The starting design was a 64-residue helical minibinder modelled against SarZ, an HTH-type transcriptional regulator from Clostridium. It rested on the target mainly through its second and third helices.

Target sequence: MFNNKNIFENSNITQYICVFYKDFKRYCEEKLKPYNLTNGLYYYLIFIYKKPGSKLNEISKSLNLDKAQTTRSIQKLIDYGYVRKEVNEHDKKSFNVYLTEIGRDIMNKIINLFSEWEEEKLIKNFSKEERELLQVLVQKAFKNI

Starting binder: MKKSSNSPGLLAKMFYLLALILSGGDDDDDLDELQDEVKDFFFSDVPELQEAFRRWRAKRKAAR

Modelled complex:
Amino acid sequence: MFNNKNIFENSNITQYICVFYKDFKRYCEEKLKPYNLTNGLYYYLIFIYKKPGSKLNEISKSLNLDKAQTTRSIQKLIDYGYVRKEVNEHDKKSFNVYLTEIGRDIMNKIINLFSEWEEEKLIKNFSKEERELLQVLVQKAFKNI
Amino acid sequence: MKKSSNSPGLLAKMFYLLALILSGGDDDDDLDELQDEVKDFFFSDVPELQEAFRRWRAKRKAAR
Repeated sequence: MFNNKNIFENSNITQYICVFYKDFKRYCEEKLKPYNLTNGLYYYLIFIYKKPGSKLNEISKSLNLDKAQTTRSIQKLIDYGYVRKEVNEHDKKSFNVYLTEIGRDIMNKIINLFSEWEEEKLIKNFSKEERELLQVLVQKAFKNI
Repeated sequence: MKKSSNSPGLLAKMFYLLALILSGGDDDDDLDELQDEVKDFFFSDVPELQEAFRRWRAKRKAAR
């Protein structure tokens, strides 16, 4: 149980750090909303970028995802012009999925989300010395894990 | 880590991974495996972070 007025005095540092974990997720949703890539849709885009030509029916199996929901999500990406599908030449009942040129252009935005979040949120008001100190401290903590 | 210090958003990625590990990750949801692939992608330009994430993910799955 913690005191809302004084959360930072009564909370361990893990709770402080976890706020930023959730803020990055919110930040990604906000930045990608104009592209219709909220509600986890951009996760599928990243996966297809990482593994182009994946079979549509195997995406849900390999990731333990609901098949119908996966199909609907991929279809939304096709409708938005980010993804295309092709009939598999060796199994004509399956489809391979690829990013379009527009889908790859959006990946440039996605790739930069961490650096943009760092500058706009994480260290926005930090001096150079504070930024360097934070990096040292995070590196030290990280070595214990 | 000379080359990792030149990666865009390195501090943010280190902080995010630390936060992920300390929090124990997201609550259980239907997209867990897909989110893990996404995190692995975000760490892929910093091999040391990607390896640390993969070790943490393996331990977490074994404990569940």

The binder's second helix, including L11, M14, F15 and Y16, lay along a largely hydrophobic surface formed by target I17, F20, Y21, F114, V138 and F142, and its backbone donated hydrogen bonds to target E118. The third helix set L34, V38, F41 and F42 against a patch around target Y43 and I46. Binder D26 formed a salt bridge with target K25, as did binder E37 and D40 with target K50.

All structures and binding outcomes here were computed, and none was measured. Each design was made from the best one so far, called the template, and compared with it. Changes always refer to the binder.

The first design was G9R+L34V+F42L. G9 had grazed target F114, S115 and E118, L34 had nestled among target Y43, Y44, F47, L63 and L65, and F42 had met target I46, I110 and F114. The template was predicted to be by far the better binder. The variant could not be placed reliably. Smaller side chains may have underfilled two hydrophobic sites, although replacing a flexible loop glycine could also have mattered.

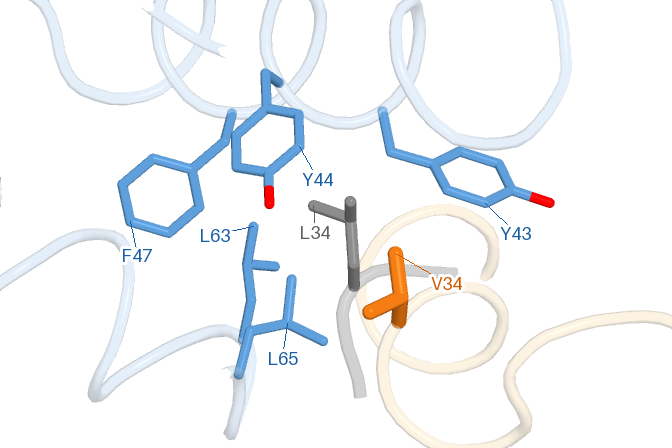
L34V is shown with the old side chain in gray, the new one in orange, and target Y43, Y44, F47, L63 and L65 in blue. These views use one predicted model apiece and draw its polar contacts as dashes; the text follows the consensus of the predictions, so the two can differ.

L17A+L34M altered a leucine lying against target F142 and the leucine in the cluster around target Y43. On this prediction, the pair would make binding much weaker. A17 hardly reached F142, and M34 lost target F47. Binder E37 also lost F47, along with its backbone hydrogen bond to target K50, suggesting that the third helix was less well seated.

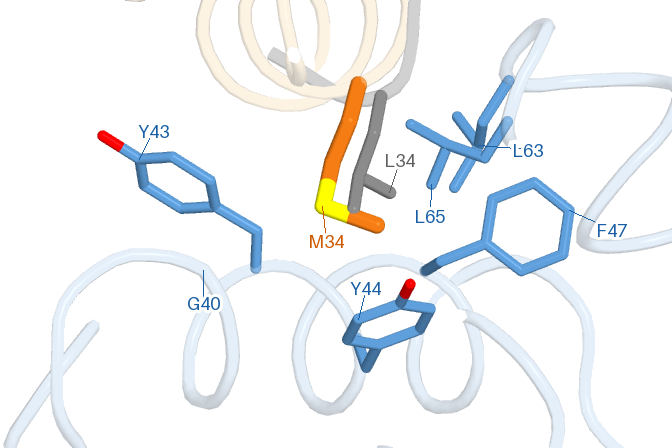
L34M is shown with target Y43, Y44, F47, L63 and L65.

A12G+A19G removed two methyl groups from the second helix. A12 had touched target F114, W117 and E118, and A19 had touched target I17 and Y21. The pair was a predicted gain for binding, and this design became the template. G12 kept the backbone hydrogen bond to E118, while G19 made only glancing contact. Binder F15 newly reached target L134, and binder L18 reached target I17. Glycine usually costs a helix stability, but here it may have let the larger side chains settle closer.

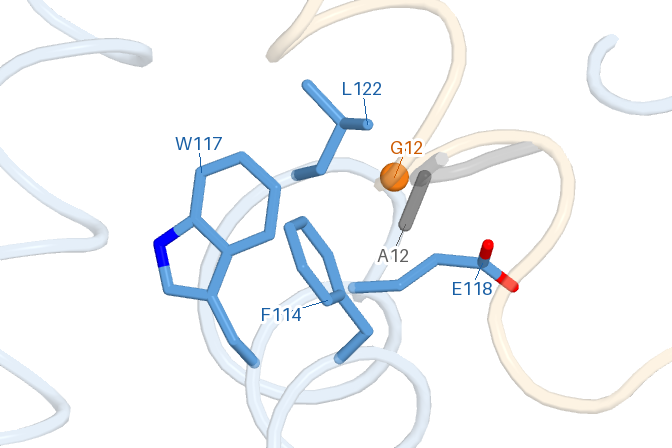
A12G is shown with target F114, W117, E118 and L122.

In L18P+Q35N+F42A, the leucine had contacted target I17 and F142, the glutamine target Y43, and the phenylalanine target I46, I110 and F114. With these changes, the modelled association seemed to deteriorate sharply. No dependable arrangement emerged. Proline probably disrupted the second helix, and alanine would have left much of the aromatic ring's space empty.

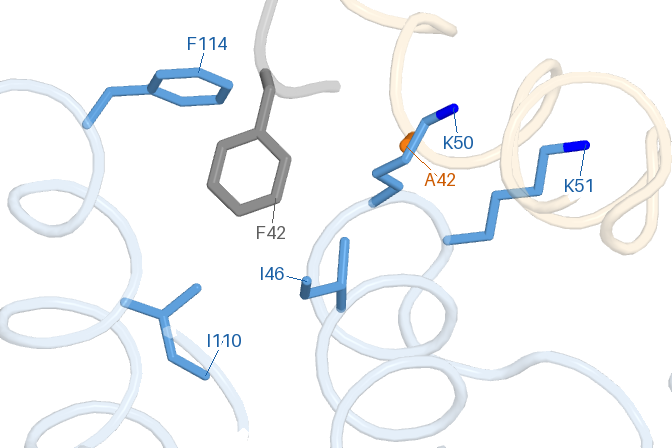
F42A is overlaid on the template's pose near target I46, I110 and F114.

P8V+F15R+E37Y followed. P8 had brushed target S115, F15 had lain among target I17, L122, L134 and V138, and E37 had engaged target F47 and K50. The combination was expected to weaken binding greatly, and its position on the target was uncertain. A charge in a hydrophobic site and the removal of a salt bridge were both plausible causes.

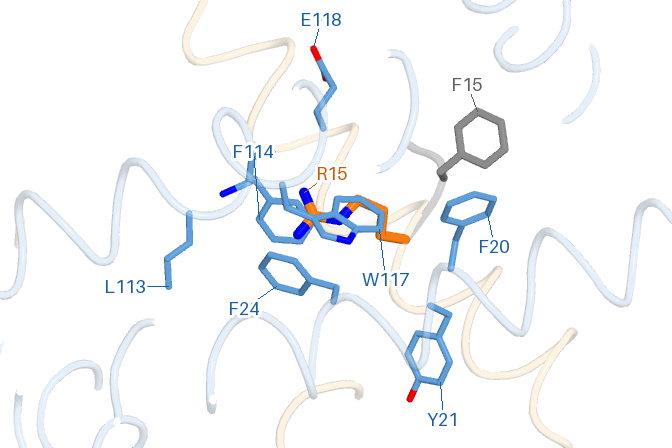
F15R is overlaid on the template's pose near target F20, F24, F114 and W117.

F15H+L17M+L18R replaced the same phenylalanine and two leucines that touched target F142, one of which, L18, also met target I17. Against this design, the template was predicted to remain much the stronger binder. No contacts could be assigned with confidence. Histidine and arginine likely made this helical face too polar for the surface opposite.

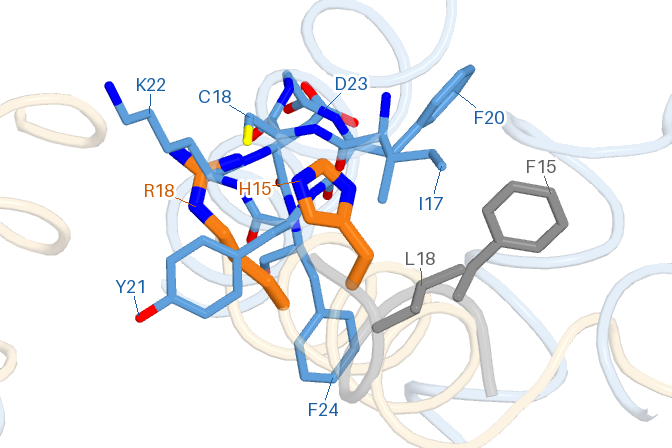
F15H and L18R are overlaid on the template's pose near target I17, F20 and Y21.

K13R+G19V changed a lysine resting on target F114 and a glycine that skimmed target I17, C18 and Y21. By the calculation, binding would be far weaker. The complex had no well-defined geometry. Since arginine preserved the charge, suspicion fell mainly on valine, whose branched side chain may have held the helix away from the target.

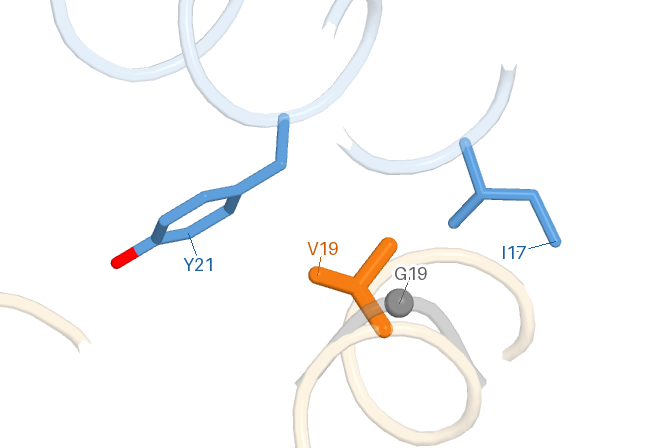
G19V is shown with target I17 and Y21.

In G12H+E37W, the glycine had offered a backbone hydrogen bond to target E118, while the glutamate had touched target F47 and paired with target K50. The changes were a large predicted loss for binding. Yet H12 contacted target F114 and W117 and added a hydrogen bond to E118, and W37 spread over target F47, K50, K51 and L63. The cost may have lain in what they displaced: binder K13 and Y16 lost F114, and neither binder position 37 nor D40 retained a salt bridge to K50.

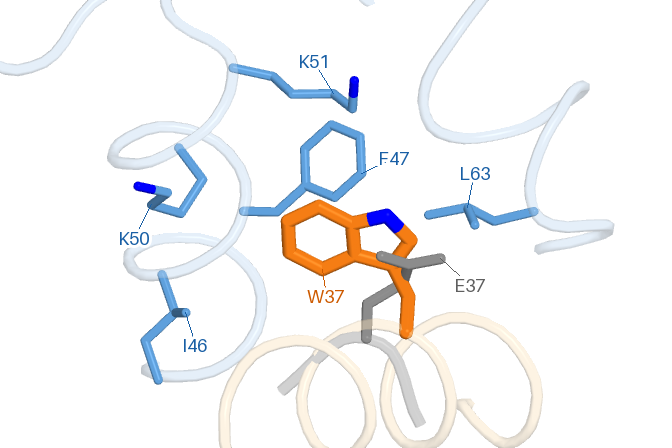
E37W is shown with target F47, K50, K51 and L63.

F15Y+L18G added a hydroxyl to the ring beside target L122, L134 and V138, and removed the side chain spanning target I17 and F142. With this pair, the computed association appeared to worsen severely, leaving no trustworthy model of the contacts. Burying a hydroxyl without a partner could have been costly, as could losing the leucine and adding another glycine to the helix.

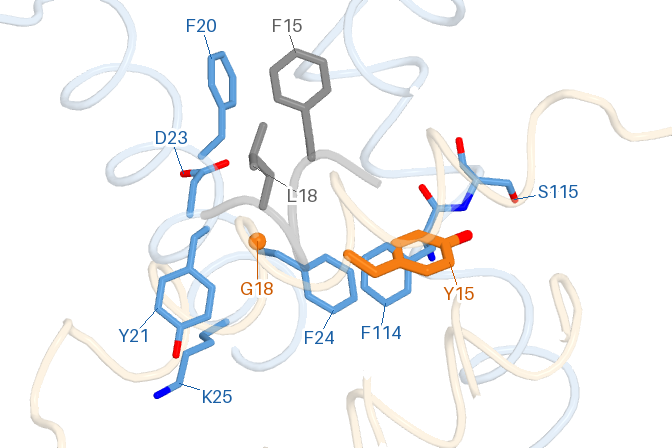
F15Y and L18G are overlaid on the template's pose near target F20, Y21, F24 and F114.

E37V+F41L addressed the glutamate paired with target K50 and a phenylalanine touching target I46, Y49, K50, M107 and I111. These changes were expected to weaken binding. V37 kept target F47 but lost the salt bridge and backbone hydrogen bond to K50, and L41 reached only I46 and Y49. Both the charge and the ring's reach may have been useful, though their effects were not separated.

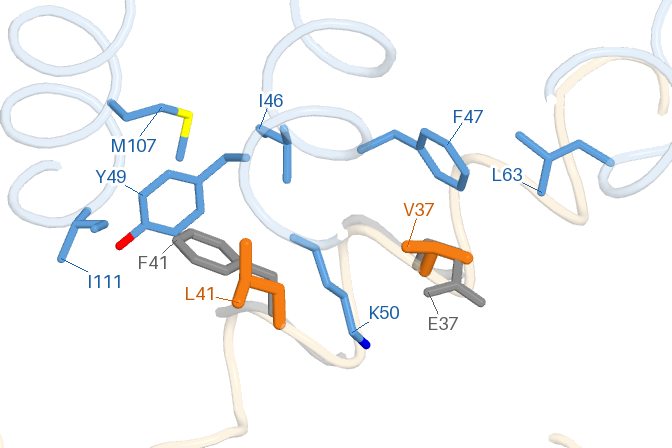
F41L and E37V are shown with target I46, F47, Y49, K50, M107 and I111.

Y16W+Q35M enlarged a ring set among target Y21, F24 and F114 and replaced the glutamine on target Y43. The template was predicted to outperform this design by a wide margin. The variant found no convincing placement, perhaps because tryptophan was too broad for the space between the three aromatic residues.

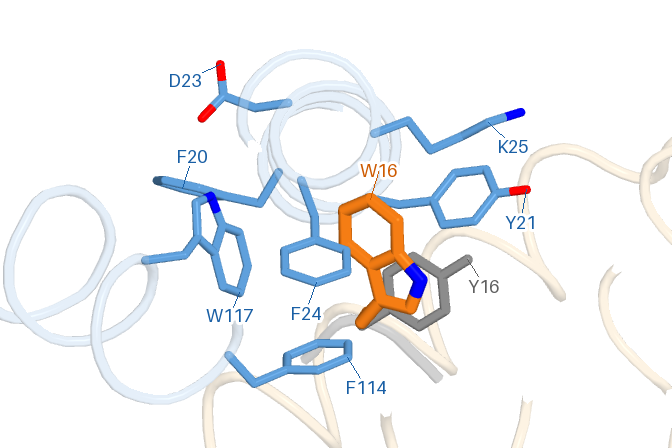
Y16W is overlaid on the template's pose near target Y21, F24 and F114.

In P8F+L18I, the proline had scarcely touched target S115, and the leucine had bridged target I17 and F142. On this prediction, binding would be about the same, so the template was retained. F8 met target I111, I18 kept both partners and added target I145, and binder A52 reached F142. Isoleucine apparently served as well as leucine, but the added contacts brought no evident benefit.

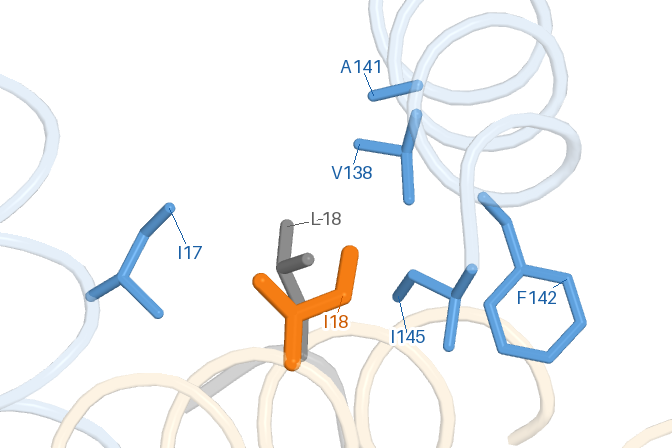
L18I is shown with target I17, F142 and I145.

G19F+S23F put aromatic rings at two positions, about a helical turn apart, that had only grazed the surface around target C18 and Y21. This was a heavy loss for predicted binding. No credible complex resulted. As with valine at binder position 19, the likely difficulty was crowding, since light contact need not mean spare room.

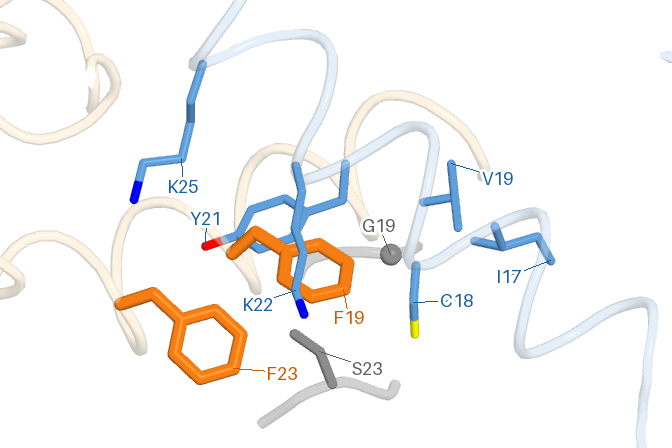
G19F and S23F are overlaid on the template's pose near target I17, C18 and Y21.

L11F+M14R altered the start of the second helix. L11 had touched target L134 and Q135 and hydrogen-bonded through its backbone to target E118, while M14 had lain across target V138, Q139 and F142. With these changes, the modelled association seemed to fall off steeply, and the binder's location was unresolved. The ring may have crowded the helix end, while arginine brought charge to a mostly nonpolar patch.

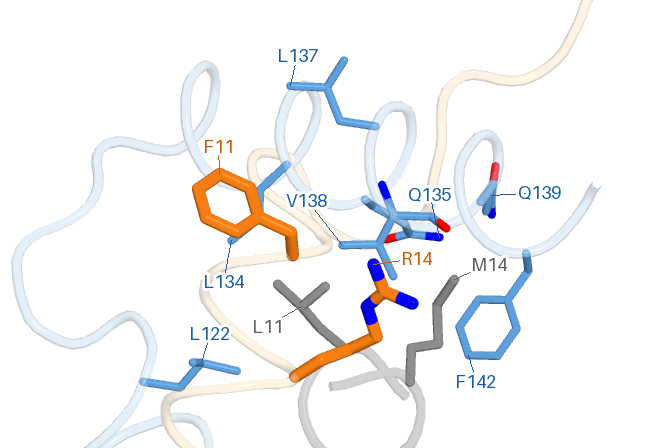
L11F and M14R are overlaid on the template's pose near target L134, Q135, V138 and F142.

L31I+L49P changed a loop leucine on target Y43 and a fourth-helix leucine on target F142. The pair was expected to impair binding greatly. Its contacts could not be determined. Proline, which lacks a backbone amide hydrogen, may have broken the fourth helix, and seemed a likelier cause than the conservative loop change.

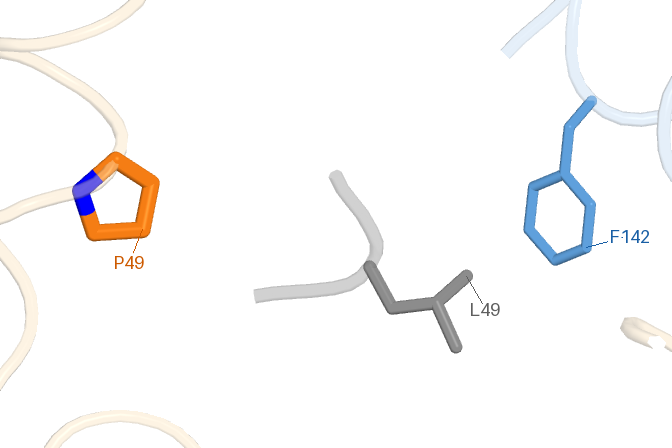
L49P is overlaid on the template's pose near target F142.

In K13E+L20A+L34K, the old residues had touched target F114, Y21 and the cluster around Y43, respectively. The template was computed to be a far better binder than this design, which had no reliable bound arrangement. Lysine in the hydrophobic cluster was a probable liability, though the charge reversal and the shortened side chain could have contributed.

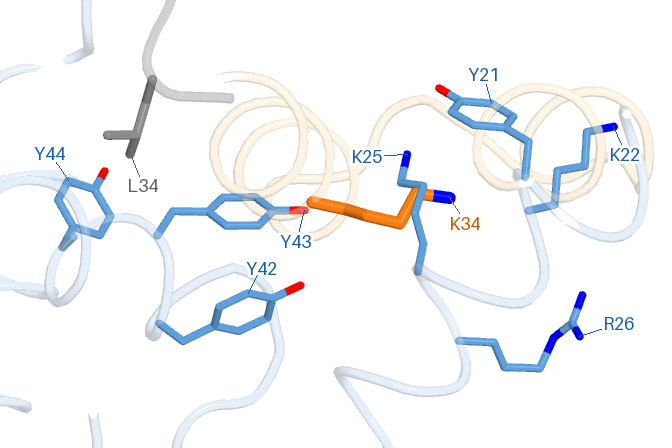
L34K is overlaid on the template's pose near target Y42, Y43 and Y44.

L20A+L34M again changed the leucines facing target Y21 and the Y43 cluster. According to the prediction, binding would be much weaker. A20 still touched Y21, but M34 held only target Y43 and L63, losing Y44, F47 and L65. Binder E37 lost target F47 and its backbone hydrogen bond to target K50, just as in the earlier design containing L34M. The recurrence suggested that leucine's branched shape helped seat the third helix.

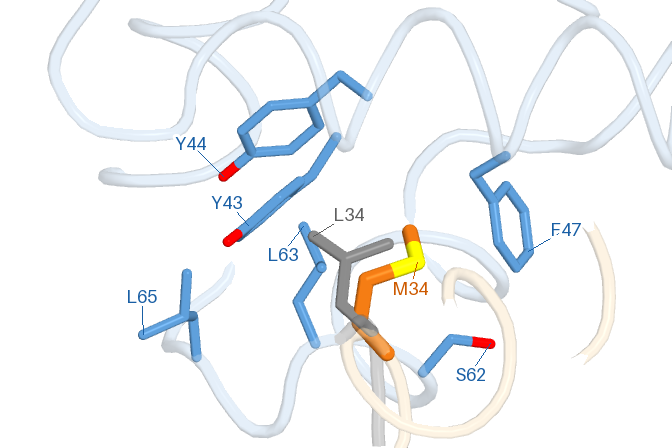
L34M is shown with target Y43, Y44, F47, S62, L63 and L65.

In F15L+L22A+D30E, F15 had contacted target I17, L122, L134 and V138, L22 had met target T14 and I17, and D30 had brushed target L65. The combination was a predicted gain for binding and became the template. L15 lay against target F20 and V138, while A22 and E30 made only slight contact. Binder D26 and K39 gained packing against target Y21, although binder L18 lost I17. Smaller nonpolar side chains may have let the binder settle more favorably, but no single change could be credited.

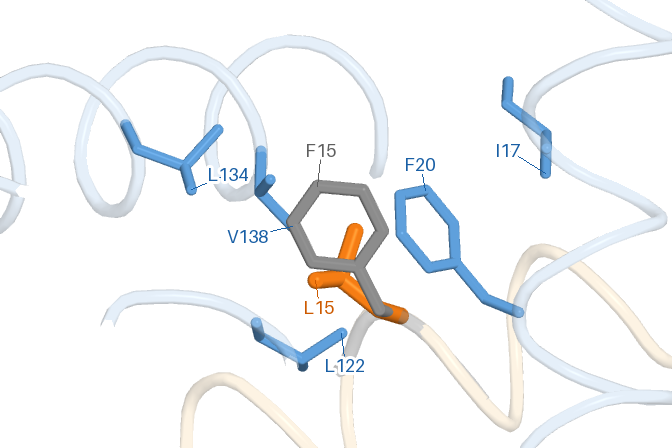
F15L is shown with target I17, F20, L122, L134 and V138.

The best design overall therefore carried A12G+F15L+A19G+L22A+D30E. It was predicted to bind far better than the starting design, and its interface was modelled with confidence.

Final binder: MKKSSNSPGLLGKMLYLLGLIASGGDDDDELDELQDEVKDFFFSDVPELQEAFRRWRAKRKAAR

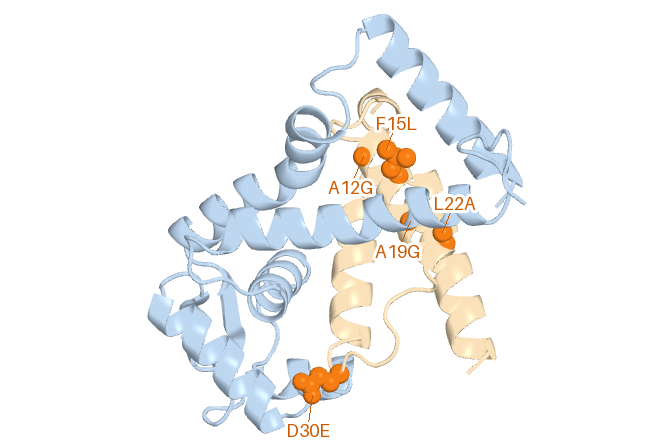
The final complex is shown with the target in pale blue, the binder in pale orange, and side chains differing from the start as orange spheres.

Because changes always came in groups, the preferences at single positions remained inferences. On the binder's second helix, the predictions favored a close-fitting, nonpolar face: L11, M14, L15, L17 and L18 against target F20, L134, V138 and F142, and Y16 among target Y21, F24 and F114. Binder position 15 suited leucine or phenylalanine, and position 18 leucine or isoleucine. Small residues were favored at binder positions 12, 19 and 22, with the backbone at 11 and 12 hydrogen-bonded to target E118.

On the third helix, the predictions favored leucine at 34 for the cluster around target Y43, phenylalanines at 41 and 42, and acidic residues at 37 and 40 facing target K50, while binder D26 in the preceding loop stayed paired with target K25. They disfavored designs with added bulk at binder positions 12, 16 or 19, polar or charged groups in the hydrophobic sites, or proline within a helix, and extra contacts did not compensate when established packing and salt bridges were lost.